Editing an antibody Fv against a HicB family protein

The target is a bacterial HicB family protein, possibly one domain of it: MDVNKYTYKVFWSEEDQEYVATVAEFPSLSWLASDRQKAESGLLHLVAEVIEDLEQNGEKAPVPLG

The starting heavy and light chains, each numbered sequentially: VH: EVQLVQSGPEVKKPGASIKVSCRASGYTFTDRAITWVRQAPGQGLEWMGWIDPYSGDTNSAQKFQGRVTMTTDTSTSTAYMEVRSLRSDDTAVYYCARLTDANYYPATIAYWGQGTLVTVSS VL: DIVMTQSPLSLPVTLGQPASISCRSSRGFLGFYADASINWFQQRPGQSPRRLIHNLDDRSSGVPDRFSGSGSRTDFTLKISRVEAEDVGVYYCMQNLELPYTFGQGTKVEIK

In silico complex, binder last:
């Protein structure tokens, strides 16, 4: 599974005073970090780890939206 | 700017209860959970539990279950933590702190209140 | 509960010299997400704790780059590359992987 095909967004959170990375296909996942690149990288690693766990448990990963 | 302002210091007798308040500002109160951490004199930090003001859900460390109640008043953006049946070893500075976004799981501590000294003297 | 054990508990340092604080967990943190569940707090004398680092190695706003975090599995480290007078205080690691969140015992950094 190519995790780069999922739909990622990064925005600034005034409430957390950090960047937040989100992914549309995994609405319960996010990653907060001090800069945009760390937020993107952290979320990509998290998504990859979640997909690996799903596959090891015989569960299907979400299909990329676009 | 996120601020957590706690109630003033208290002196209590063993067997009494204490309710510490924590008024939050600078964010939407129901968007983030509040956690409580205490520090006995000269000792380290001890996590007590958290409350989600949106749902009212709480979780307390097992050590405190049955004696600690955490509540919120969303109309005043205030969290409360009550310890009942106080003992001398409950003497500590009690901190409220705000967690990060609940969607980032597990959430972590981001902002701290100034602390409330509670002294339990026999 | 996950036990976090810090060493040393007391760390006298010379100004301008490096300092290193160890934090060990009673269970292995397996994977990127678990390793990222390590936080470091600084408590200066008479003050509330302040978050220095979250997500293992991500410095909070306003924290100087002389502070760095690292580690994996059971062994985590906070380093101060050049200790300054304002760095005096007690440093705590905390895991937020599982409830209850747990802190290390604290490491008191003093200038000798």
């Amino acid at each position: 599974m190519d995790v780069n095909k999922y739909t990622y967004k990064v925005f600034w959170s005034e409430e957390d005073q950090e960047y937040v990375a989100t992914v549309a296909e995994f609405p319960s996942l996010s990653w907060l970090a001090s800069d945009r690149q760390k937020a993107e990288s952290g979320l990509l690693h998290l998504v990859a780890e979640v997909i690996e766990d799903l596959e090891q448990n015989g569960e299907k990963a979400p299909v990329p939206l676009g | 700017e996120v601020q957590l302002v706690q109630s003033g210091p208290e002196v209590k007798k063993p067997g009494a209860s204490i309710k510490v308040s924590c008024r939050a500002s600078g964010y939407t109160f129901t968007d983030r959970a509040i956690t409580w951490v205490r520090q006995a004199p000269g000792q380290g930090l001890e996590w007590m539990g958290w409350i989600d003001p949106y749902s009212g859900d709480t979780n307390s460390a097992q050590k405190f279950q049955g004696r600690v109640t955490m509540t919120t008043d969303t109309s005043t953006s205030t969290a409360y933590m009550e310890v009942r049946s106080l003992r001398s070893d409950d003497t500590a500075v009690y901190y409220c702190a705000r967690l990060t976004d609940a969607n980032y799981y597990p959430a972590t501590i981001a902002y701290w209140g100034q602390g409330t000294l509670v002294t339990v003297s026999s | 509960d996950i036990v976090m054990t810090q060493s040393p508990l007391s760390l006298p340092v010379t100004l301008g010299q490096p300092a290193s604080i160890s934090c060990r967990s009673s269970r292995g943190f397996l994977g990127f997400y678990a390793d990222a569940s390590i936080n470091w707090f600084q408590q200066r004398p008479g003050q509330s704790p302040r978050r220095l680092i979250h997500n293992l190695d991500d410095r909070s706003s306003g924290v100087p780059d002389r502070f760095s975090g690292s580690g994996s599995r059971t062994d985590f480290t906070l380093k101060i590359s050049r200790v300054e007078a304002e760095d005096v205080g007690v440093y705590y690691c905390m895991q937020n992987l599982e409830l209850p969140y747990t802190f290390g015992q604290g490491t008191k950094v003093e200038i000798k």

Every structure and effect reported here is a computed prediction, not a measurement.

1. In the starting design, our first reference, light G31 grazes target E49, while light Y33 rests on target L46 and makes a backbone hydrogen bond to E49. Weaker or stronger: the candidate with light G31Y+Y33R? Result: much weaker, by prediction. No reliable pose emerges, so contacts cannot tell us which edit is responsible.

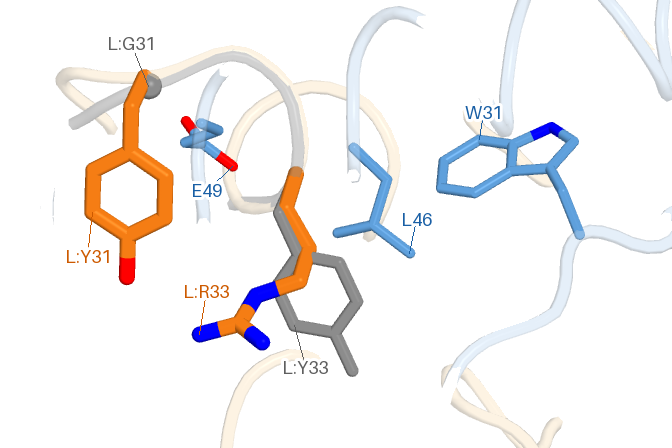
Light G31Y+Y33R beside target W31, L46 and E49, with old side chains gray, new ones orange and target residues blue. Here and below, any dashes link polar atoms that lie close in one sampled model; the text counts only contacts that most of the models share.

2. Heavy Y27 touches target E15, and heavy R98 bonds to E15's backbone and pairs with target D16. Beside light Y33, light F32 lies against target W31, G42 and H45. Do heavy Y27L+R98Y and light F32Y+Y33Q affect binding? Result: they seem to, as predicted binding weakens. The pose is uncertain, though tyrosine cannot supply the arginine's salt bridge, which may contribute.

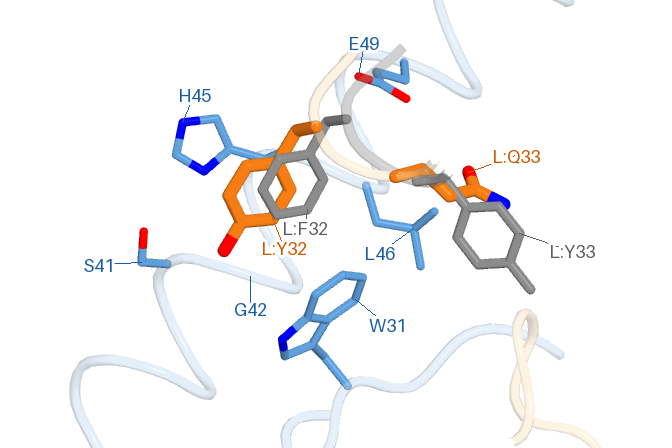
Light F32Y+Y33Q near target W31, G42, H45, L46 and E49.

3. Heavy D101 sits near another negative charge, target D16, and light A36 touches target W31. Do heavy D101G and light A36S help or hurt? Result: they help in the prediction, and this candidate becomes the reference. The glycine backbone hydrogen-bonds to target D16, and the serine keeps the W31 contact. Relief of repulsion is a plausible reason, although neither edit is tested alone.

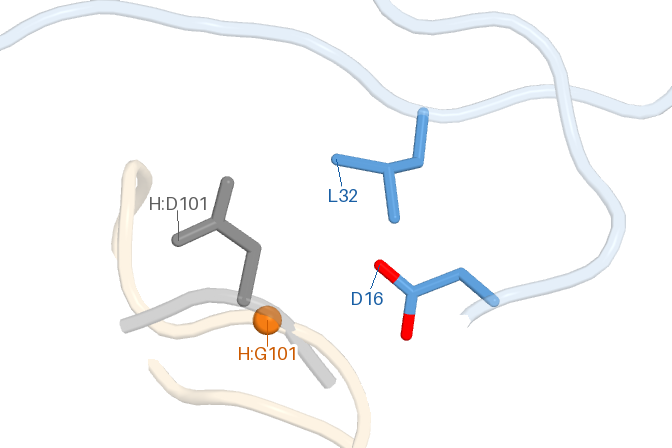
Heavy D101G with target D16 and L32.

4. Heavy D31 lies against the like-charged target E15. Light G31 grazes target E49, light Y33 meets target W31, L46 and E49, and light D35 has no steady partner. Weaker or stronger: the binder with heavy D31K and light G31E+Y33F+D35M? Result: predicted to be much weaker. Without a dependable pose, we can only suspect the new acid near target E49.

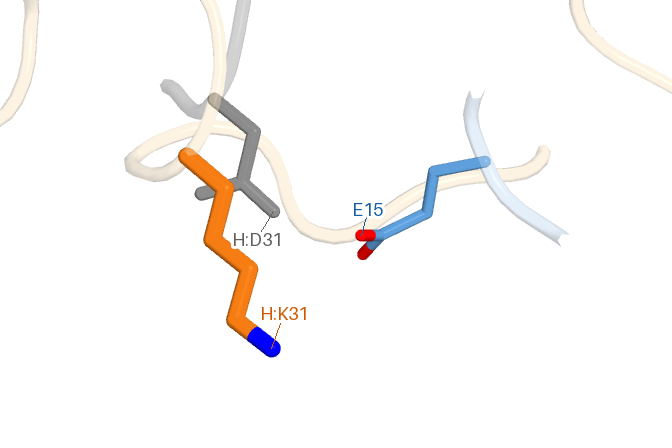
Heavy D31K beside target E15.

5. Heavy D31 and light G31 still face target E15 and E49 respectively, while heavy S55 and light L97 make no lasting contact. Does binding change with heavy D31K+S55N and light G31D+L97F? Result: apparently so, as modelled binding weakens greatly. The lysine forms a salt bridge with target E15, but heavy Y27 and T28 lose their hold on that residue, and light D31 presses against target E49. Those losses and the repulsion may outweigh the new bridge.

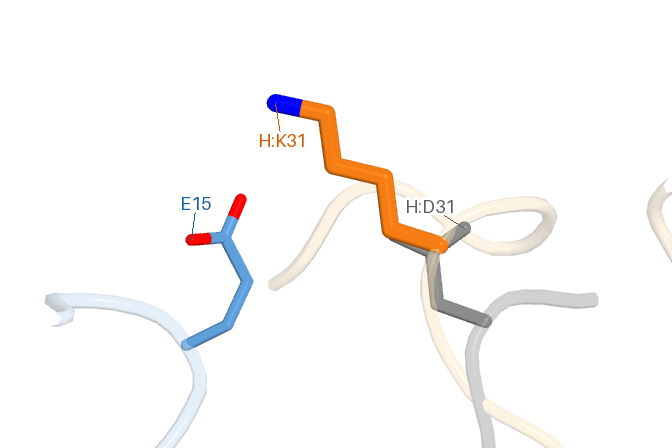
Heavy D31K and its neighbour, target E15.

6. Light D58 hydrogen-bonds to the backbone and side chain of target S34 and pairs with target K38, despite the nearby target E18. Does light D58E help or hurt? Result: it hurts predicted binding badly, leaving no trustworthy pose. The charge is unchanged, so the extra carbon probably spoils the geometry of these bonds.

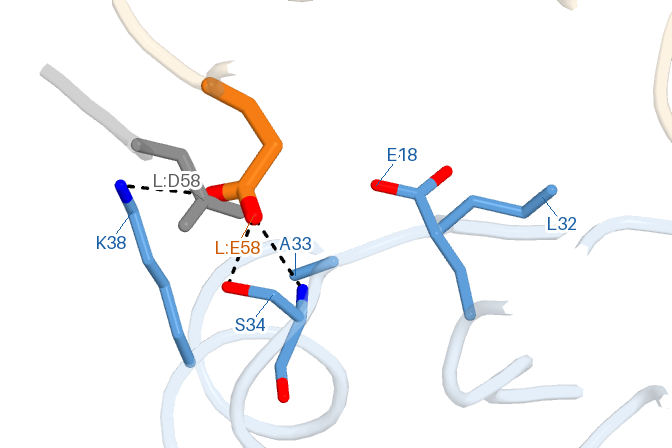
Light D58E among target E18, S34 and K38.

7. Light H54, a framework residue, touches and hydrogen-bonds to target E18. Weaker or stronger: the binder with light H54Y? Result: weaker, as computed. Tyrosine keeps both interactions and also reaches target A33 and the backbone of S34, while heavy T28 loses a backbone bond to target E15. The contacts do not readily explain the decline.

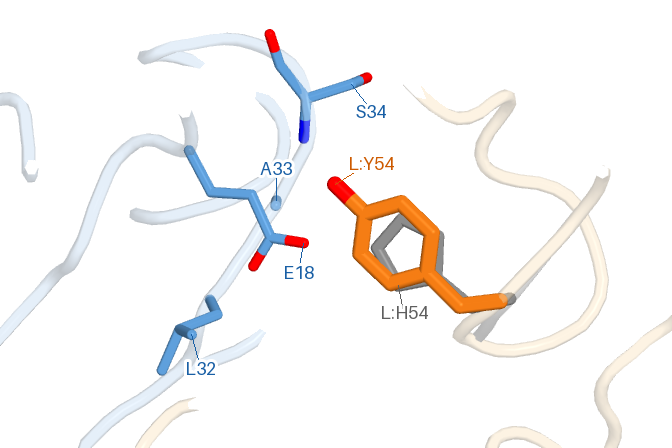
Light H54Y with target E18, A33 and S34.

8. Heavy Y54 has no steady contact, and heavy G101 bonds to target D16. Light Y33 and S36 both touch target W31, with the tyrosine also meeting L46 and E49. Do heavy Y54E+G101K and light Y33R+S36A affect binding? Result: they seem to, with weaker binding predicted. The lysine touches target L32 but lacks the D16 bond, and the arginine keeps target L46 and E49 but leaves W31. Either loss could matter.

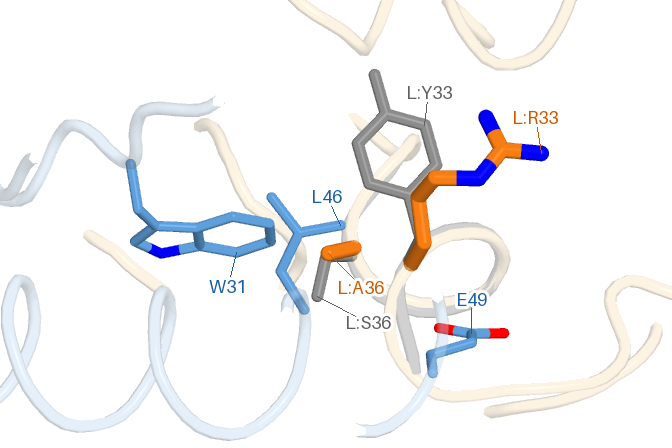
Light Y33R+S36A near target W31, L46 and E49.

9. Light F32, Y33, S36 and N55 all touch target W31, and light N55 also bonds to the backbone of target L32. Does light F32Y+Y33I+S36T+N55F help or hurt? Result: it hurts greatly in the prediction. No convincing pose remains, perhaps because so much of the surface around the tryptophan changes at once.

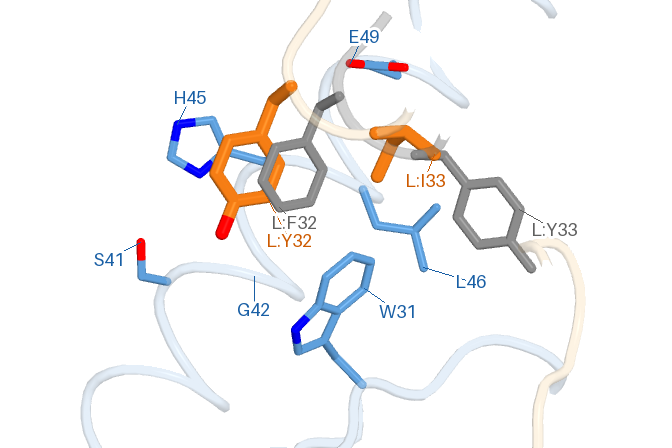
Light F32Y+Y33I beside target W31, G42, H45, L46 and E49.

10. In CDR-H3, heavy N103 makes a backbone bond to target S30, heavy Y104 touches target L32, and heavy T108 has no steady partner. Light Y33 still meets target W31, L46 and E49. Weaker or stronger: the binder with heavy N103G+Y104R+T108S and light Y33R? Result: stronger, by prediction, and this is our new reference. Heavy R104 lies across target T22, S28, L29 and S30, and heavy Y105 pairs backbone to backbone with S28 and S30. Heavy G103 and S108 make no steady contact, while light R33 gains a salt bridge to target D53. A better fit of the heavy loop is a likely contributor.

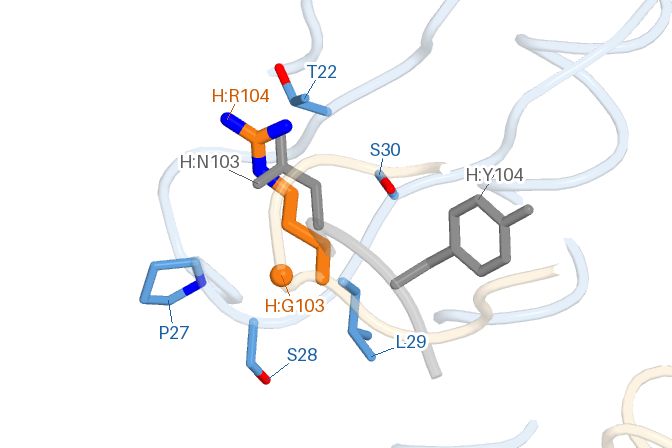
Heavy N103G+Y104R near target T22, S28, L29 and S30, with the old binder laid onto the new pose.

11. Light F32 nestles against target W31, G42 and H45, its backbone bonded to target E49. Does light F32K affect binding? Result: it seems to, as computed binding falls sharply. Lysine retains only the contact with target H45, suggesting that a flexible, charged chain cannot replace the ring between the target's strand and helix.

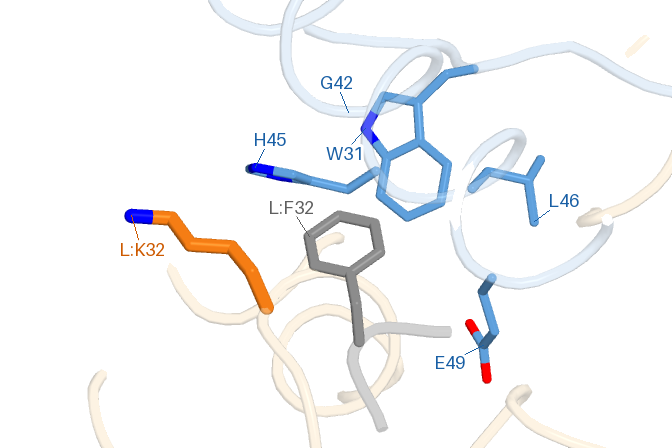
Light F32K among target W31, G42, H45 and E49.

12. Heavy G101 now only brushes target D16, S30 and L32, while light D58 still holds target S34 and K38. Do heavy G101H and light D58T help or hurt? Result: they are predicted to hurt severely, and the pose is unreliable. Threonine cannot form the salt bridge to target K38, but the bulk of histidine may share the blame.

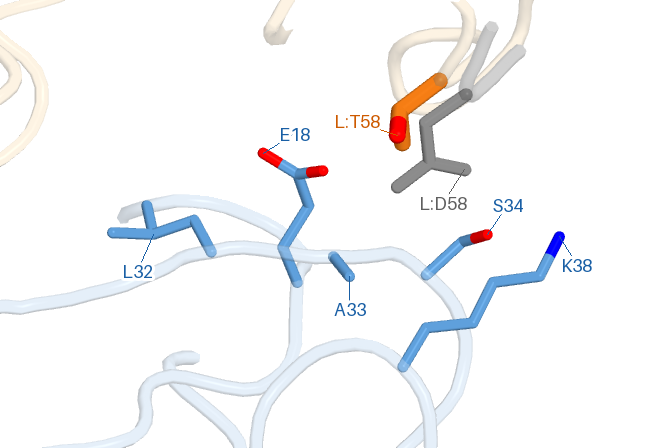
Light D58T with target E18, S34 and K38.

13. Heavy T100 skims target D16 and L32, and light S36 rests on target W31. Weaker or stronger: the binder with heavy T100M and light S36Y? Result: much weaker, as modelled. Methionine reaches target D16, E18 and L32, and tyrosine stays on W31, but heavy R104 loses its packing against target T22, L29 and S30. The added bulk may displace the heavy loop.

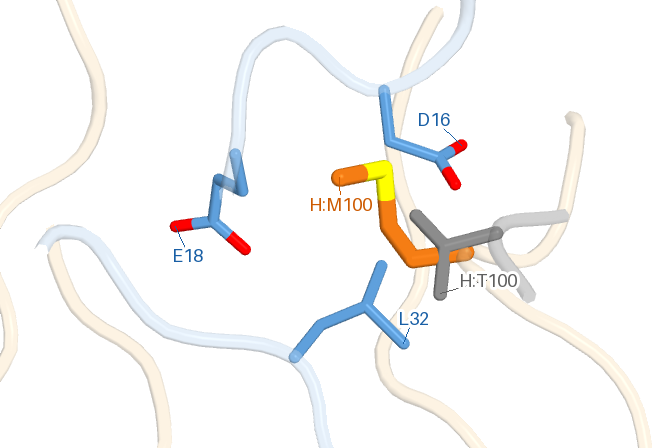
Heavy T100M beside target D16, E18 and L32.

14. Light D35, in CDR-L1, has no steady contact with the target. Does light D35A affect binding? Result: it seems to, as predicted binding improves, and the candidate becomes the reference. Alanine has no steady contact either, so direct interactions do not explain the gain. Removing a negative charge may suit this acidic target, or the loop may settle differently.

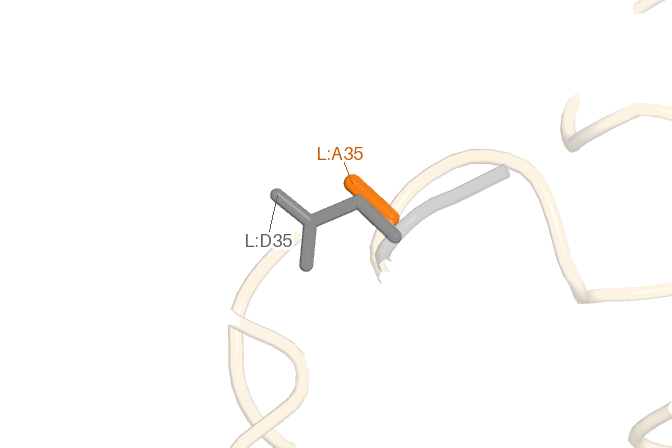
Light D35A, with no target residue close enough to draw.

15. Heavy R104 spans target T22 and S28 through S30, and light F32 meets target W31, G42, H45 and E49. Do heavy R104H and light F32N help or hurt? Result: they hurt computed binding greatly. Histidine touches and hydrogen-bonds to target S30 alone, and asparagine does the same with target H45. The new bonds apparently cannot repay the lost packing.

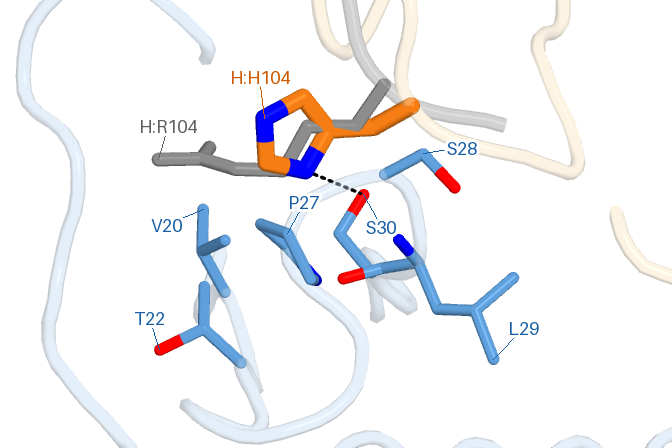
Heavy R104H near target T22, S28, L29 and S30.

16. Consider heavy R104 by itself, lying over that same patch. Weaker or stronger: the binder with heavy R104Y, which restores the starting residue? Result: much weaker, by prediction. Tyrosine only grazes target S28, L29 and S30. This single edit shows that the arginine matters in the reference, probably because its long side chain can follow the surface.

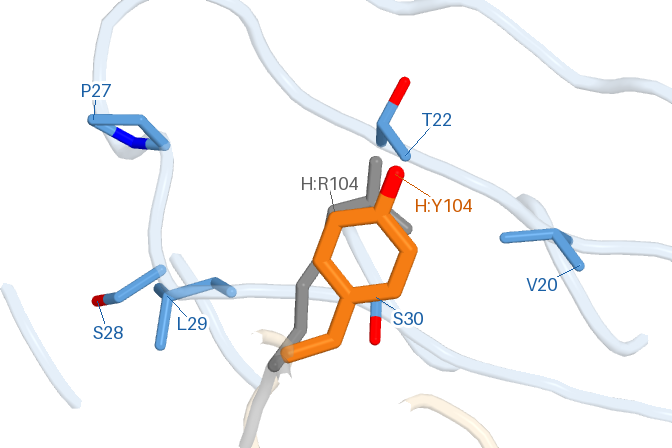
Heavy R104Y with target T22, S28, L29 and S30.

17. Light F32 again starts against target W31, G42 and H45. Does light F32V, which keeps the position hydrophobic, affect binding? Result: it appears to, with far weaker binding predicted. Valine touches target H45 and E49 and keeps the backbone bond, but misses W31 and G42. Light R33 also leaves target W31, though it regains a salt bridge to target D53. Hydrophobicity without the ring's reach seems insufficient.

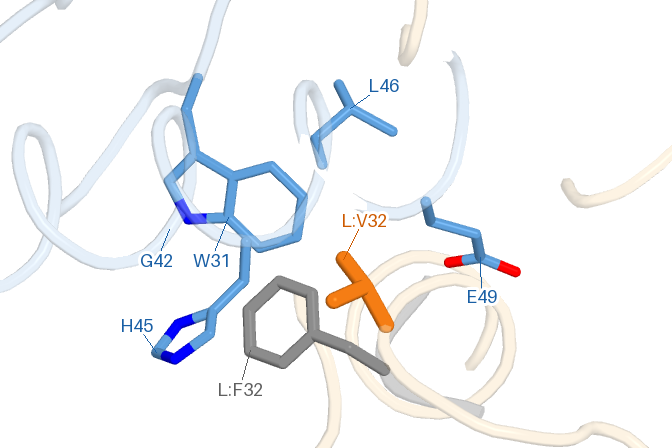
Light F32V among target W31, G42, H45 and E49.

The best design is candidate 14, predicted to bind far better than the start. It carries heavy D101G+N103G+Y104R+T108S and light Y33R+D35A+A36S: VH: EVQLVQSGPEVKKPGASIKVSCRASGYTFTDRAITWVRQAPGQGLEWMGWIDPYSGDTNSAQKFQGRVTMTTDTSTSTAYMEVRSLRSDDTAVYYCARLTGAGRYPASIAYWGQGTLVTVSS VL: DIVMTQSPLSLPVTLGQPASISCRSSRGFLGFRAASSINWFQQRPGQSPRRLIHNLDDRSSGVPDRFSGSGSRTDFTLKISRVEAEDVGVYYCMQNLELPYTFGQGTKVEIK

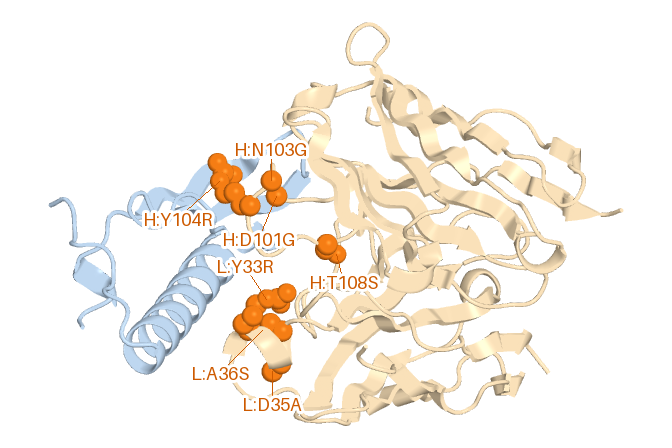
The whole final complex, with the target pale blue, the binder pale orange and side chains that differ from the start as orange spheres.

What, then, does this target want? The predictions favor phenylalanine at light 32, against target W31, G42 and H45, with light R33, S36 and N55 and heavy P106 also gathered around the tryptophan. They favor arginine at heavy 104, across target T22 and S28 through S30, beside the backbone pairing of heavy Y105. They prefer the short aspartate at light 58 for target S34 and K38, and histidine over tyrosine at light 54 for target E18. In the best design, heavy R32 and R98 and light R51 supply positive charge to the target's acidic E15, D16 and E18.

The predictions also favor alanine over aspartate at light 35 and, less certainly, glycine at heavy 101. They discourage giving up the ring at light 32 or lengthening light 58. On the weaker evidence of combined edits, they also discourage an acid at light 31 and extra bulk at heavy 100, heavy 101 or light 36. A new salt bridge or hydrogen bond is no guarantee of better predicted binding, especially when established packing is lost.